# Minibinder substitutions against a Magnetococcaceae thioredoxin

Target, a thioredoxin from Magnetococcaceae: MGYIEDITELQFENRVLDVGQPVLVKFWAEWCGNSRRMIPVLEEVAQQIHPAVQVVRMNIDHSPNLPGRFGVRGVPVFMLFDQGRIRDLRTGVMDEGEFTQWVEALIG

Starting binder: SNYPGYVVVYLEAPQSSEKALARLIAFYQRLTNEFPAAVKVSGRQEGDNLVLQILIDEKKPRDAERTLRLIEQYRPESAKADAAEAQ

Folding the sequences together gives this model.
Amino acid sequence: MGYIEDITELQFENRVLDVGQPVLVKFWAEWCGNSRRMIPVLEEVAQQIHPAVQVVRMNIDHSPNLPGRFGVRGVPVFMLFDQGRIRDLRTGVMDEGEFTQWVEALIG
Amino acid sequence: SNYPGYVVVYLEAPQSSEKALARLIAFYQRLTNEFPAAVKVSGRQEGDNLVLQILIDEKKPRDAERTLRLIEQYRPESAKADAAEAQ
């Protein structure tokens, strides 16, 4: 059972910005192997931080406006939203250890 | 400083300005893509702002000079964009 929700651009306001808990957003694309590679690590992390932090991902090729709104030009990009603001972000590939360490620092 | 061997630069944008925020995040991506070994960038919330801390490794002088030049270009471009948006 997956703990990661795929969301559309139309769902972003209600599922990321207008929520009462932190949301970790992964921006990804089919054409980018680096952005696809982290799926198993992200699923393990999502299970660990559920339900305190929700994890979602957004395909930037299916989102005509949102990448530009947030300056997202390449993938992967991870943003932790809290109370409608970006609390932390990272761009680029992280190995499993780096990603786990970063997320632990975010929720610690 | 707490960062011996690095030049430290801070850039920020209010998150209430979508255009300023987007320019800052795109610049973050450019630095991390172009200088992954010489430049460390982190972005953190401070109040309404997203603040980038940019650490530039002095032991890589060509990449340090290129990074500083990009930052020097970013500041006036961002200020010009802010001024145009205020019109």

All structures and binding effects described here are computed, and none has been measured.

## Helix 1 and its flanking contacts

With E to K at position 18 and L to K at position 21 of the starting binder, the predicted interface is far worse. In helix 1 of the binder, E18 forms a salt bridge with target R69 and L21 rests on target F70. K18 only grazes R69, and K21 leaves F70 to brush target I86. The binder's R44 also loses its salt bridge to target D88. Lysine plausibly suits neither a positive neighbor nor an aromatic one, but the two effects cannot be separated. The starting design remains the running best.

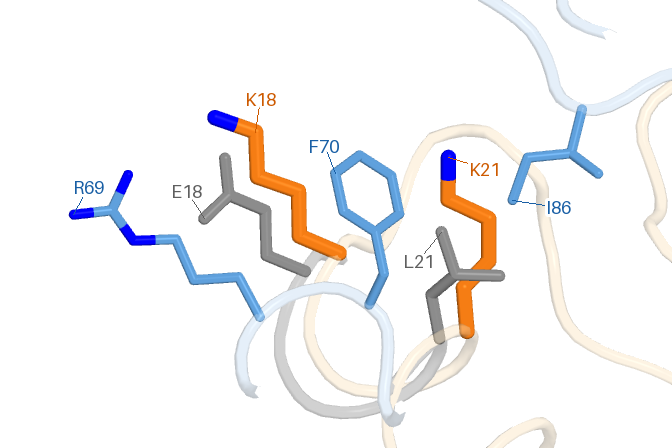
E to K at position 18 and L to K at position 21 near target R69, F70 and I86, with old side chains gray, new ones orange and target residues blue. Throughout, dashed lines are the polar contacts of just the one model drawn; the text follows the consensus of the predictions, so the two can differ.

Carrying I to A at position 25 and Q to Y at position 45, the binder is predicted to bind far more weakly than the running best. Its I25, in helix 1, lies against target F70, G71 and M79, while its Q45, in strand 2, pairs backbone to backbone with target R87. The mutant has no reliable modelled pose. Lost hydrophobic bulk at 25 or added bulk at 45 could be responsible, and both substitutions are dropped.

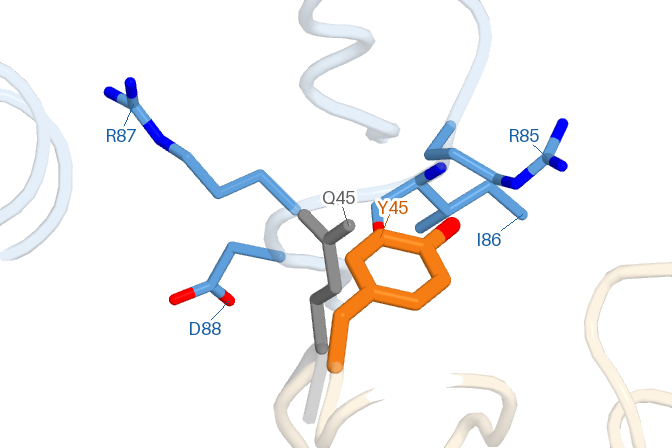
Q to Y at position 45 near target R85 to D88, with the mutant laid onto the earlier design's pose.

If Q to N at position 15 and Q to R at position 29 are introduced, predicted binding weakens greatly. The binder's loop residue Q15 touches target R85 and I86 and hydrogen bonds to the I86 backbone. Its Q29, in helix 1, hydrogen bonds to the backbone of target R73 and G74. This mutant cannot be placed with confidence, so no new contacts can be read, and it is not kept.

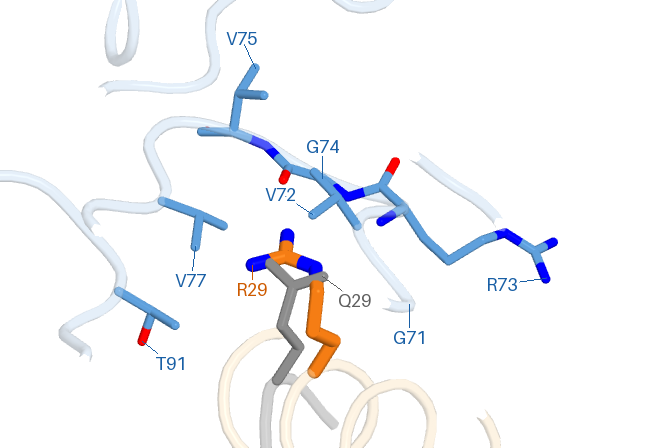
Q to R at position 29 beside target G71 to V75, V77 and T91.

## The loop before helix 1

Q to N at position 15, by itself, is expected to lower affinity. The binder's N15 keeps the hydrogen bond to target I86 and the contact with R85, but no longer packs against I86. The shorter amide seems to fit less well, and it is rejected. The milder loss here suggests that R29 adds damage of its own in the preceding mutant.

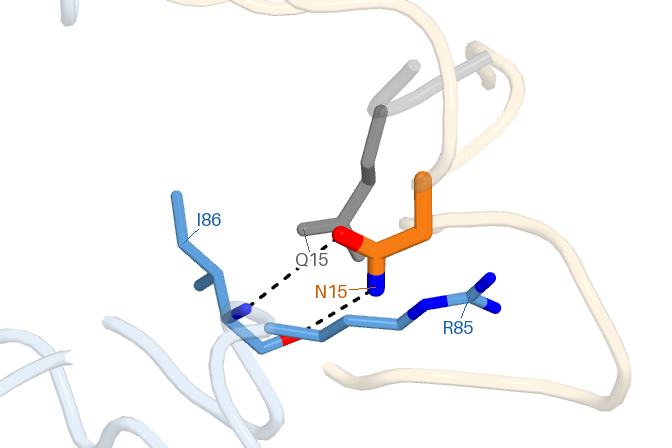
Q to N at position 15 beside target R85 and I86.

If S to N at position 17 is made, binding is expected to be better. Neither side chain at this binder loop position touches the target consistently. The only contact change is that binder E18 stops packing against target R69 while keeping its salt bridge, so the contacts do not explain the gain. N17 is carried forward, and this mutant becomes the running best.

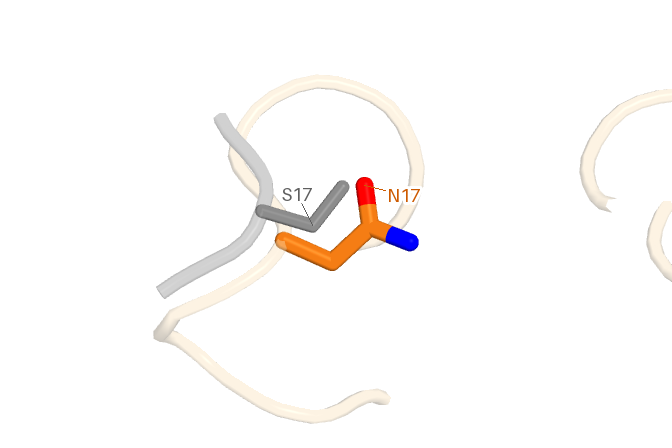
S to N at position 17, with no target residue near enough to be drawn.

## Helix 1 along target G68 to G74

With A to S at position 26, the modelled interface is on a par with that of the running best. The binder's A26 touches target R73. Serine keeps that contact, reaches target G71 and adds a hydrogen bond to R73. Such a bond may only replace one made with water, which would account for the lack of gain. A26 stays.

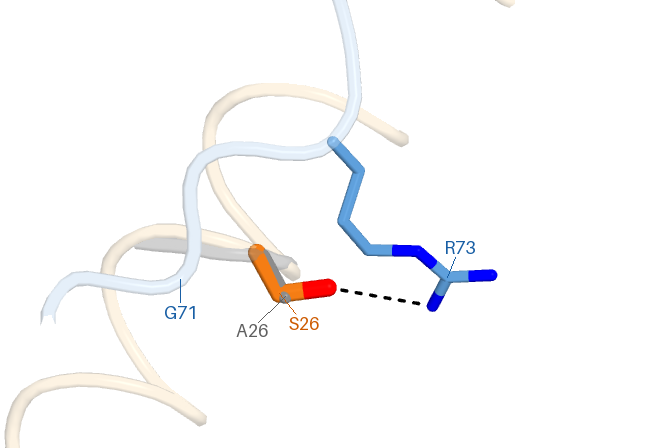
A to S at position 26 beside target G71 and R73.

Carrying I to S at position 25, the binder is predicted to be a far weaker partner for the target. In the running best, binder I25 packs against target F70, G71, M79 and L89, a largely hydrophobic patch. S25 still touches F70 and G71 and hydrogen bonds to the F70 backbone, but it falls short of M79 and L89. A polar bond apparently cannot make up for leaving the patch unfilled, so I25 is retained.

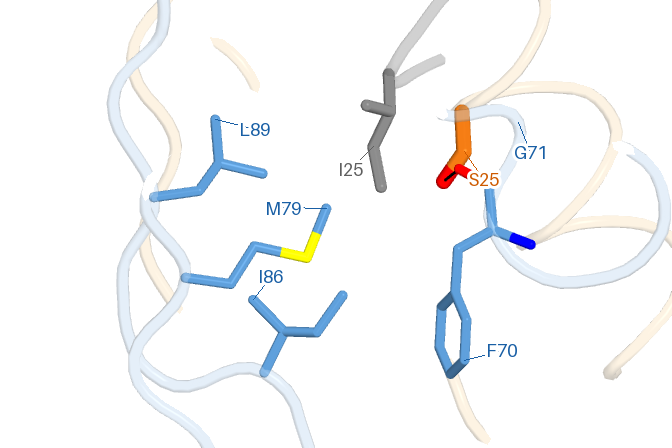
I to S at position 25 among target F70, G71, M79, I86 and L89.

If I to R at position 25 is introduced, modelled binding weakens sharply, and the mutant is discarded. The binder's isoleucine covers the nonpolar patch on the target, whereas arginine yields no dependable pose. Burying a charge there would be costly. Together with the serine and alanine mutants, this suggests that the site needs a side chain that is both sizeable and hydrophobic.

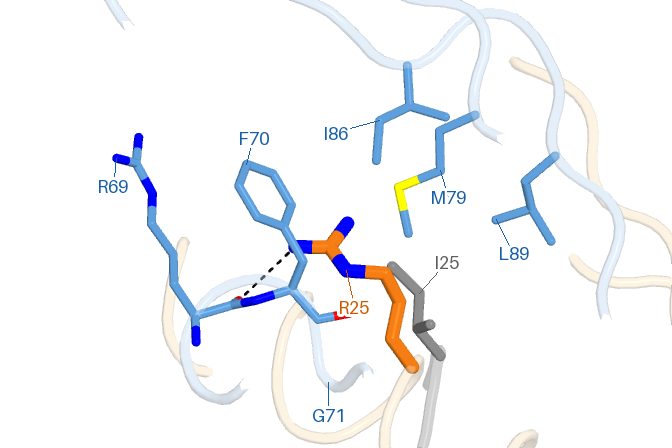
I to R at position 25 among target R69, F70, G71, M79, I86 and L89.

A to P at position 22 is expected to leave affinity about intact. The binder's A22 only skims target G68 to G71, while proline packs against R69 and F70. Meanwhile, binder E18 loses its salt bridge to target R69 and binder I25 loses touch with target M79. The gains and losses may cancel, and proline is often tolerated near the start of a helix. The running best is unchanged.

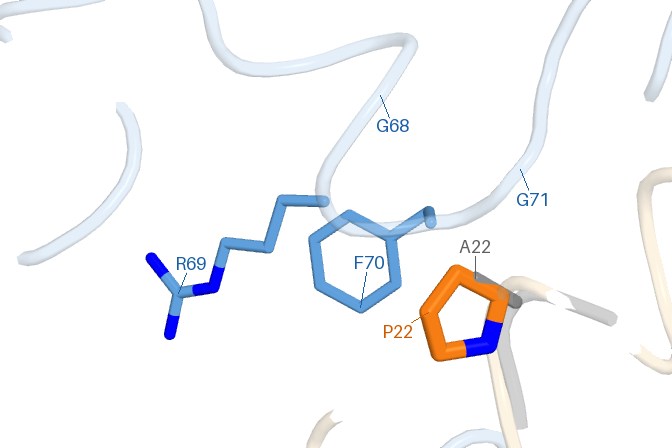
A to P at position 22 beside target G68 to G71.

If A to E at position 22 and Q to N at position 29 are made, binding is predicted to be much poorer. The binder's E22 touches target R69 but forms no salt bridge. Its N29 keeps the hydrogen bonds to the target backbone at R73 and G74, while its packing shifts from G74 and T91 to G71, V72 and R73. An unpaired carboxylate near target F70 could be costly, though this mutant does not isolate it. The pair is not kept.

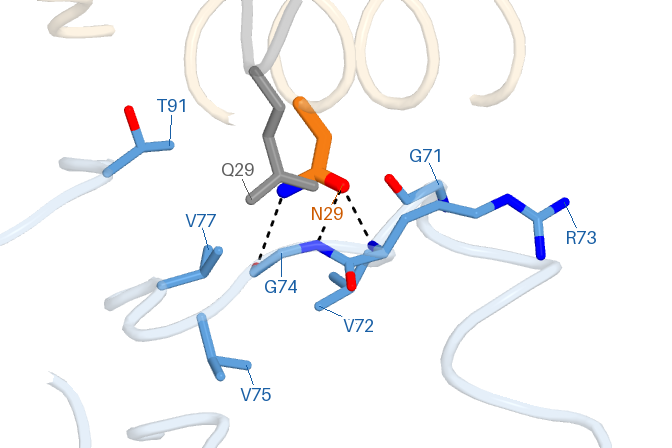
Q to N at position 29 beside target G71 to V75, V77 and T91.

## The strand edge at target R85 to T91

With Q to N at position 29 and Q to A at position 45, the computed interface is worse than that of the running best. The binder's N29 again bonds to the backbone of target R73 and G74, but lacks glutamine's packing on G74 and T91. Its A45 still touches target R87 and keeps the backbone pairing, which needs no particular side chain. Two shortened side chains may leave a looser fit, although neither can be singled out. Both glutamines stay.

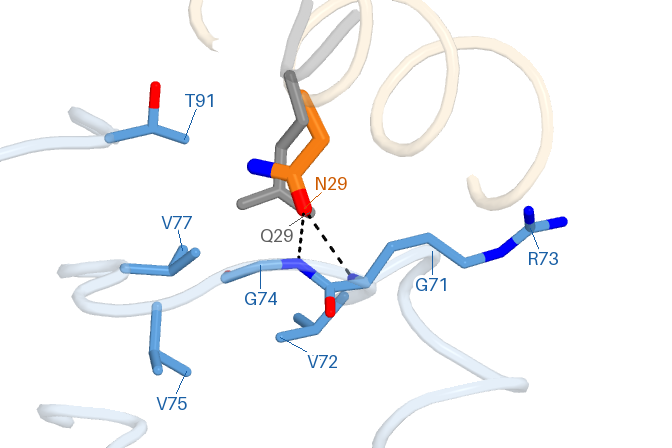
Q to N at position 29 near target R73, G74 and T91.

Carrying L to K at position 50, the binder is expected to bind much more weakly. Its L50, in strand 3, makes a leucine-to-leucine contact with target L89, and with lysine no trustworthy pose emerges. A charged group presumably disrupts this nonpolar contact, or the binder's own packing around it. L50 is retained.

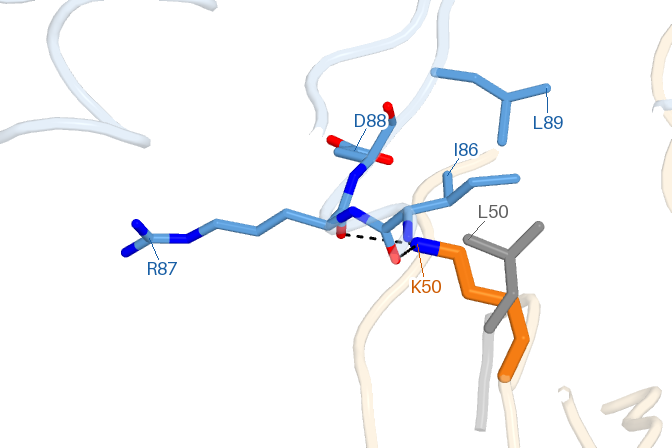
L to K at position 50 beside target I86 to L89.

If Q to D at position 15 and L to Y at position 50 are introduced, predicted binding falls steeply. The binder's D15 gains a salt bridge to target R85 but gives up glutamine's packing and its hydrogen bond to target I86. Y50 still touches target L89, yet the backbone hydrogen bond between binder G43 and that leucine disappears. The larger ring may push the paired strands apart, and the short aspartate may also contribute. Neither is adopted.

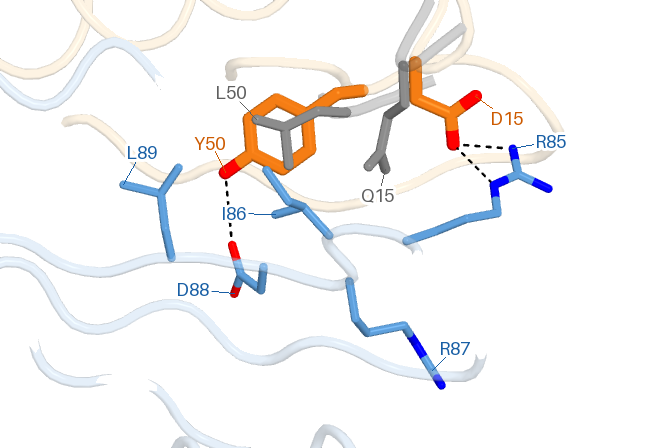
L to Y at position 50 and Q to D at position 15 along target R85 to L89.

## Helix 1 near target R73 and T91, and the binder's loops

Y to W at position 28 with Q to E at position 29 is expected to lower affinity greatly. The binder's Y28 lies on target L89 and T91, and tryptophan extends that contact to V77 and R90. Binder E29 keeps the bonds to the backbone of target R73 and G74, but trades packing on G74 and T91 for V72. Crowding by the ring or partial burial of the new charge could explain the loss. Wider contact is evidently not enough, and the pair is dropped.

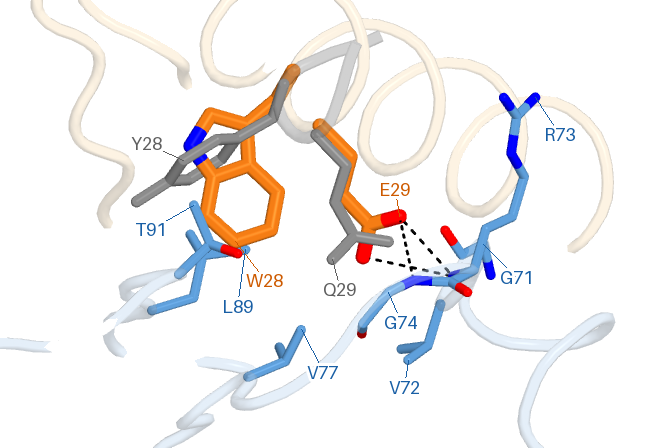
Q to E at position 29 and Y to W at position 28 near target V72 to G74, V77, L89 and T91.

If A to R at position 26 and D to E at position 48 are made, binding is predicted to be comparable. The binder's R26 adds contact with target G71 but puts a positive charge close to target R73. In a binder loop, D48 forms a salt bridge with target R85, which E48 hardly reaches. Unless the effects offset each other, both sites seem tolerant, perhaps because water screens their charges. The running best stands.

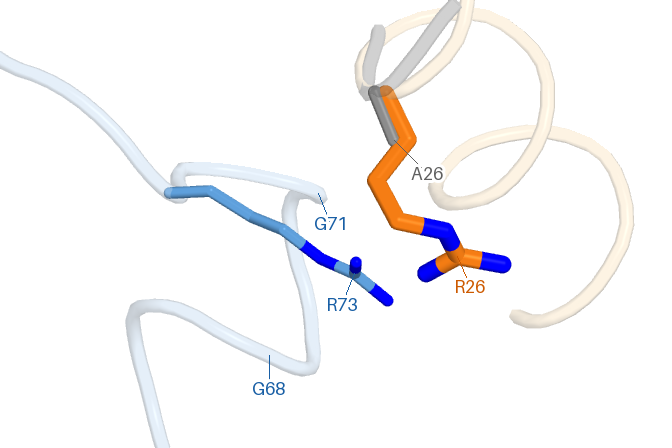
A to R at position 26 near target G68, G71 and R73.

With Q to A at position 15, the modelled interface is far worse than that of the running best. The binder's glutamine packs against target R85 and I86 and bonds to the I86 backbone, while alanine makes no lasting contact. Since asparagine keeps the bond and fares less badly, both the amide and its reach appear to matter. Q15 stays.

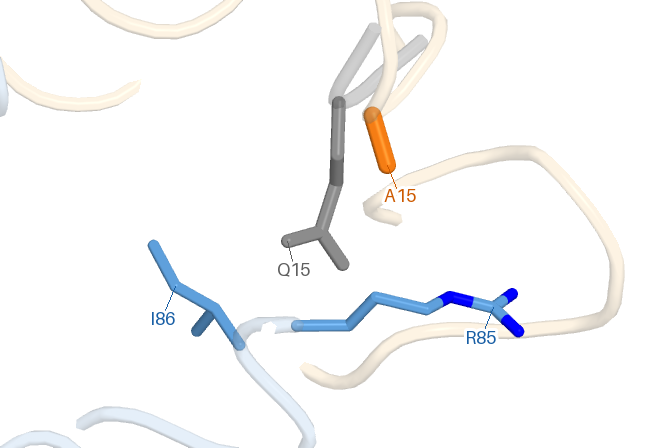
Q to A at position 15 beside target R85 and I86.

Carrying Y to G at position 28 and Q to N at position 29, the binder is predicted to bind more strongly than the running best. Its G28 gives up tyrosine's packing on target L89 and only grazes T91. Its N29 keeps the bonds to target R73 and G74 and adds one to T91. Elsewhere, binder A26 gains a backbone hydrogen bond with target G71, binder T32 packs against target T91, and binder K40 forms a salt bridge with target E98, while the bridge from binder E18 to target R69 is lost.

Removing the ring may let the helix settle closer, where the shorter amide fits. Both earlier N29 mutants retain Y28 and are predicted to bind less well, which is consistent with this, but neither substitution is tested alone. Both are carried forward.

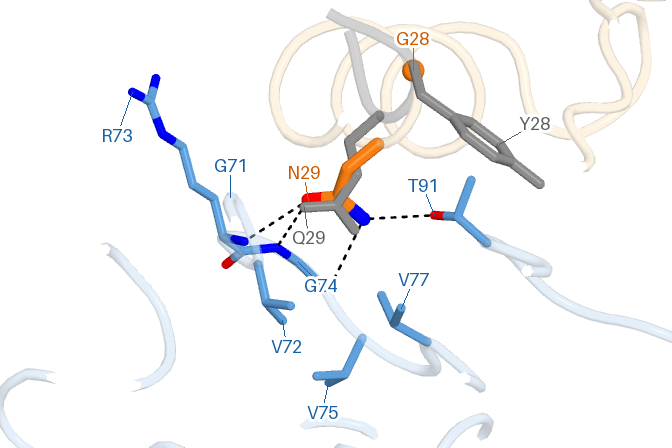
Q to N at position 29 and Y to G at position 28 near target G71 to V75, V77 and T91.

## What the target wants from a binder

The best design overall combines S to N at position 17, Y to G at position 28 and Q to N at position 29. It has a confidently modelled interface and is predicted to bind far better than the starting design.

Its sequence: SNYPGYVVVYLEAPQSNEKALARLIAFGNRLTNEFPAAVKVSGRQEGDNLVLQILIDEKKPRDAERTLRLIEQYRPESAKADAAEAQ

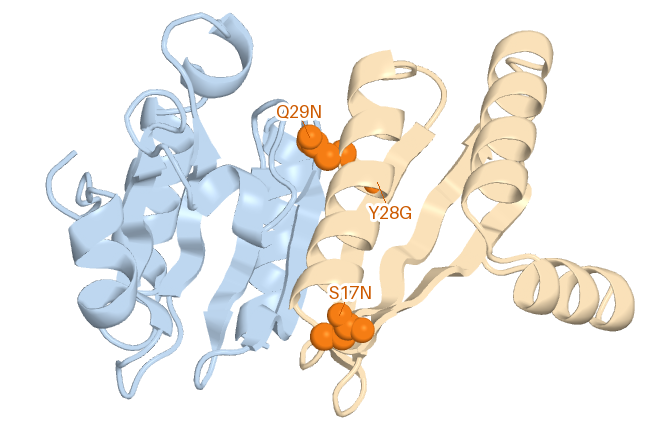
The whole final complex, with the target pale blue, the binder pale orange and the side chains that differ from the start as orange spheres.

The predictions favor a substantial hydrophobic side chain at binder position 25, where isoleucine covers target F70, M79 and L89. They also favor leucine at binder position 50, next to target I86 and L89, and glutamine at position 15, whose amide reaches the backbone of target I86. Binder strand 2 pairs with the target's strand, V41 with T91, G43 with L89 and Q45 with R87.

In helix 1, the preferred combination is glycine at 28 with asparagine at 29, which bonds to target R73, G74 and T91. Asparagine at binder position 17 is favored for reasons the contacts do not show. Binder position 26 accepts varied side chains, position 22 accepts proline, and the salt bridges to target R69 and R85 appear dispensable.

The predictions argue against small polar or charged residues at 25, lysine at 50 and shorter side chains at 15. Charges at 21, 22 or 29 and larger rings at 28, 45 or 50 also warrant caution, although they occur only in double mutants. An added hydrogen bond or salt bridge does not appear to compensate for lost fit at the main anchoring positions.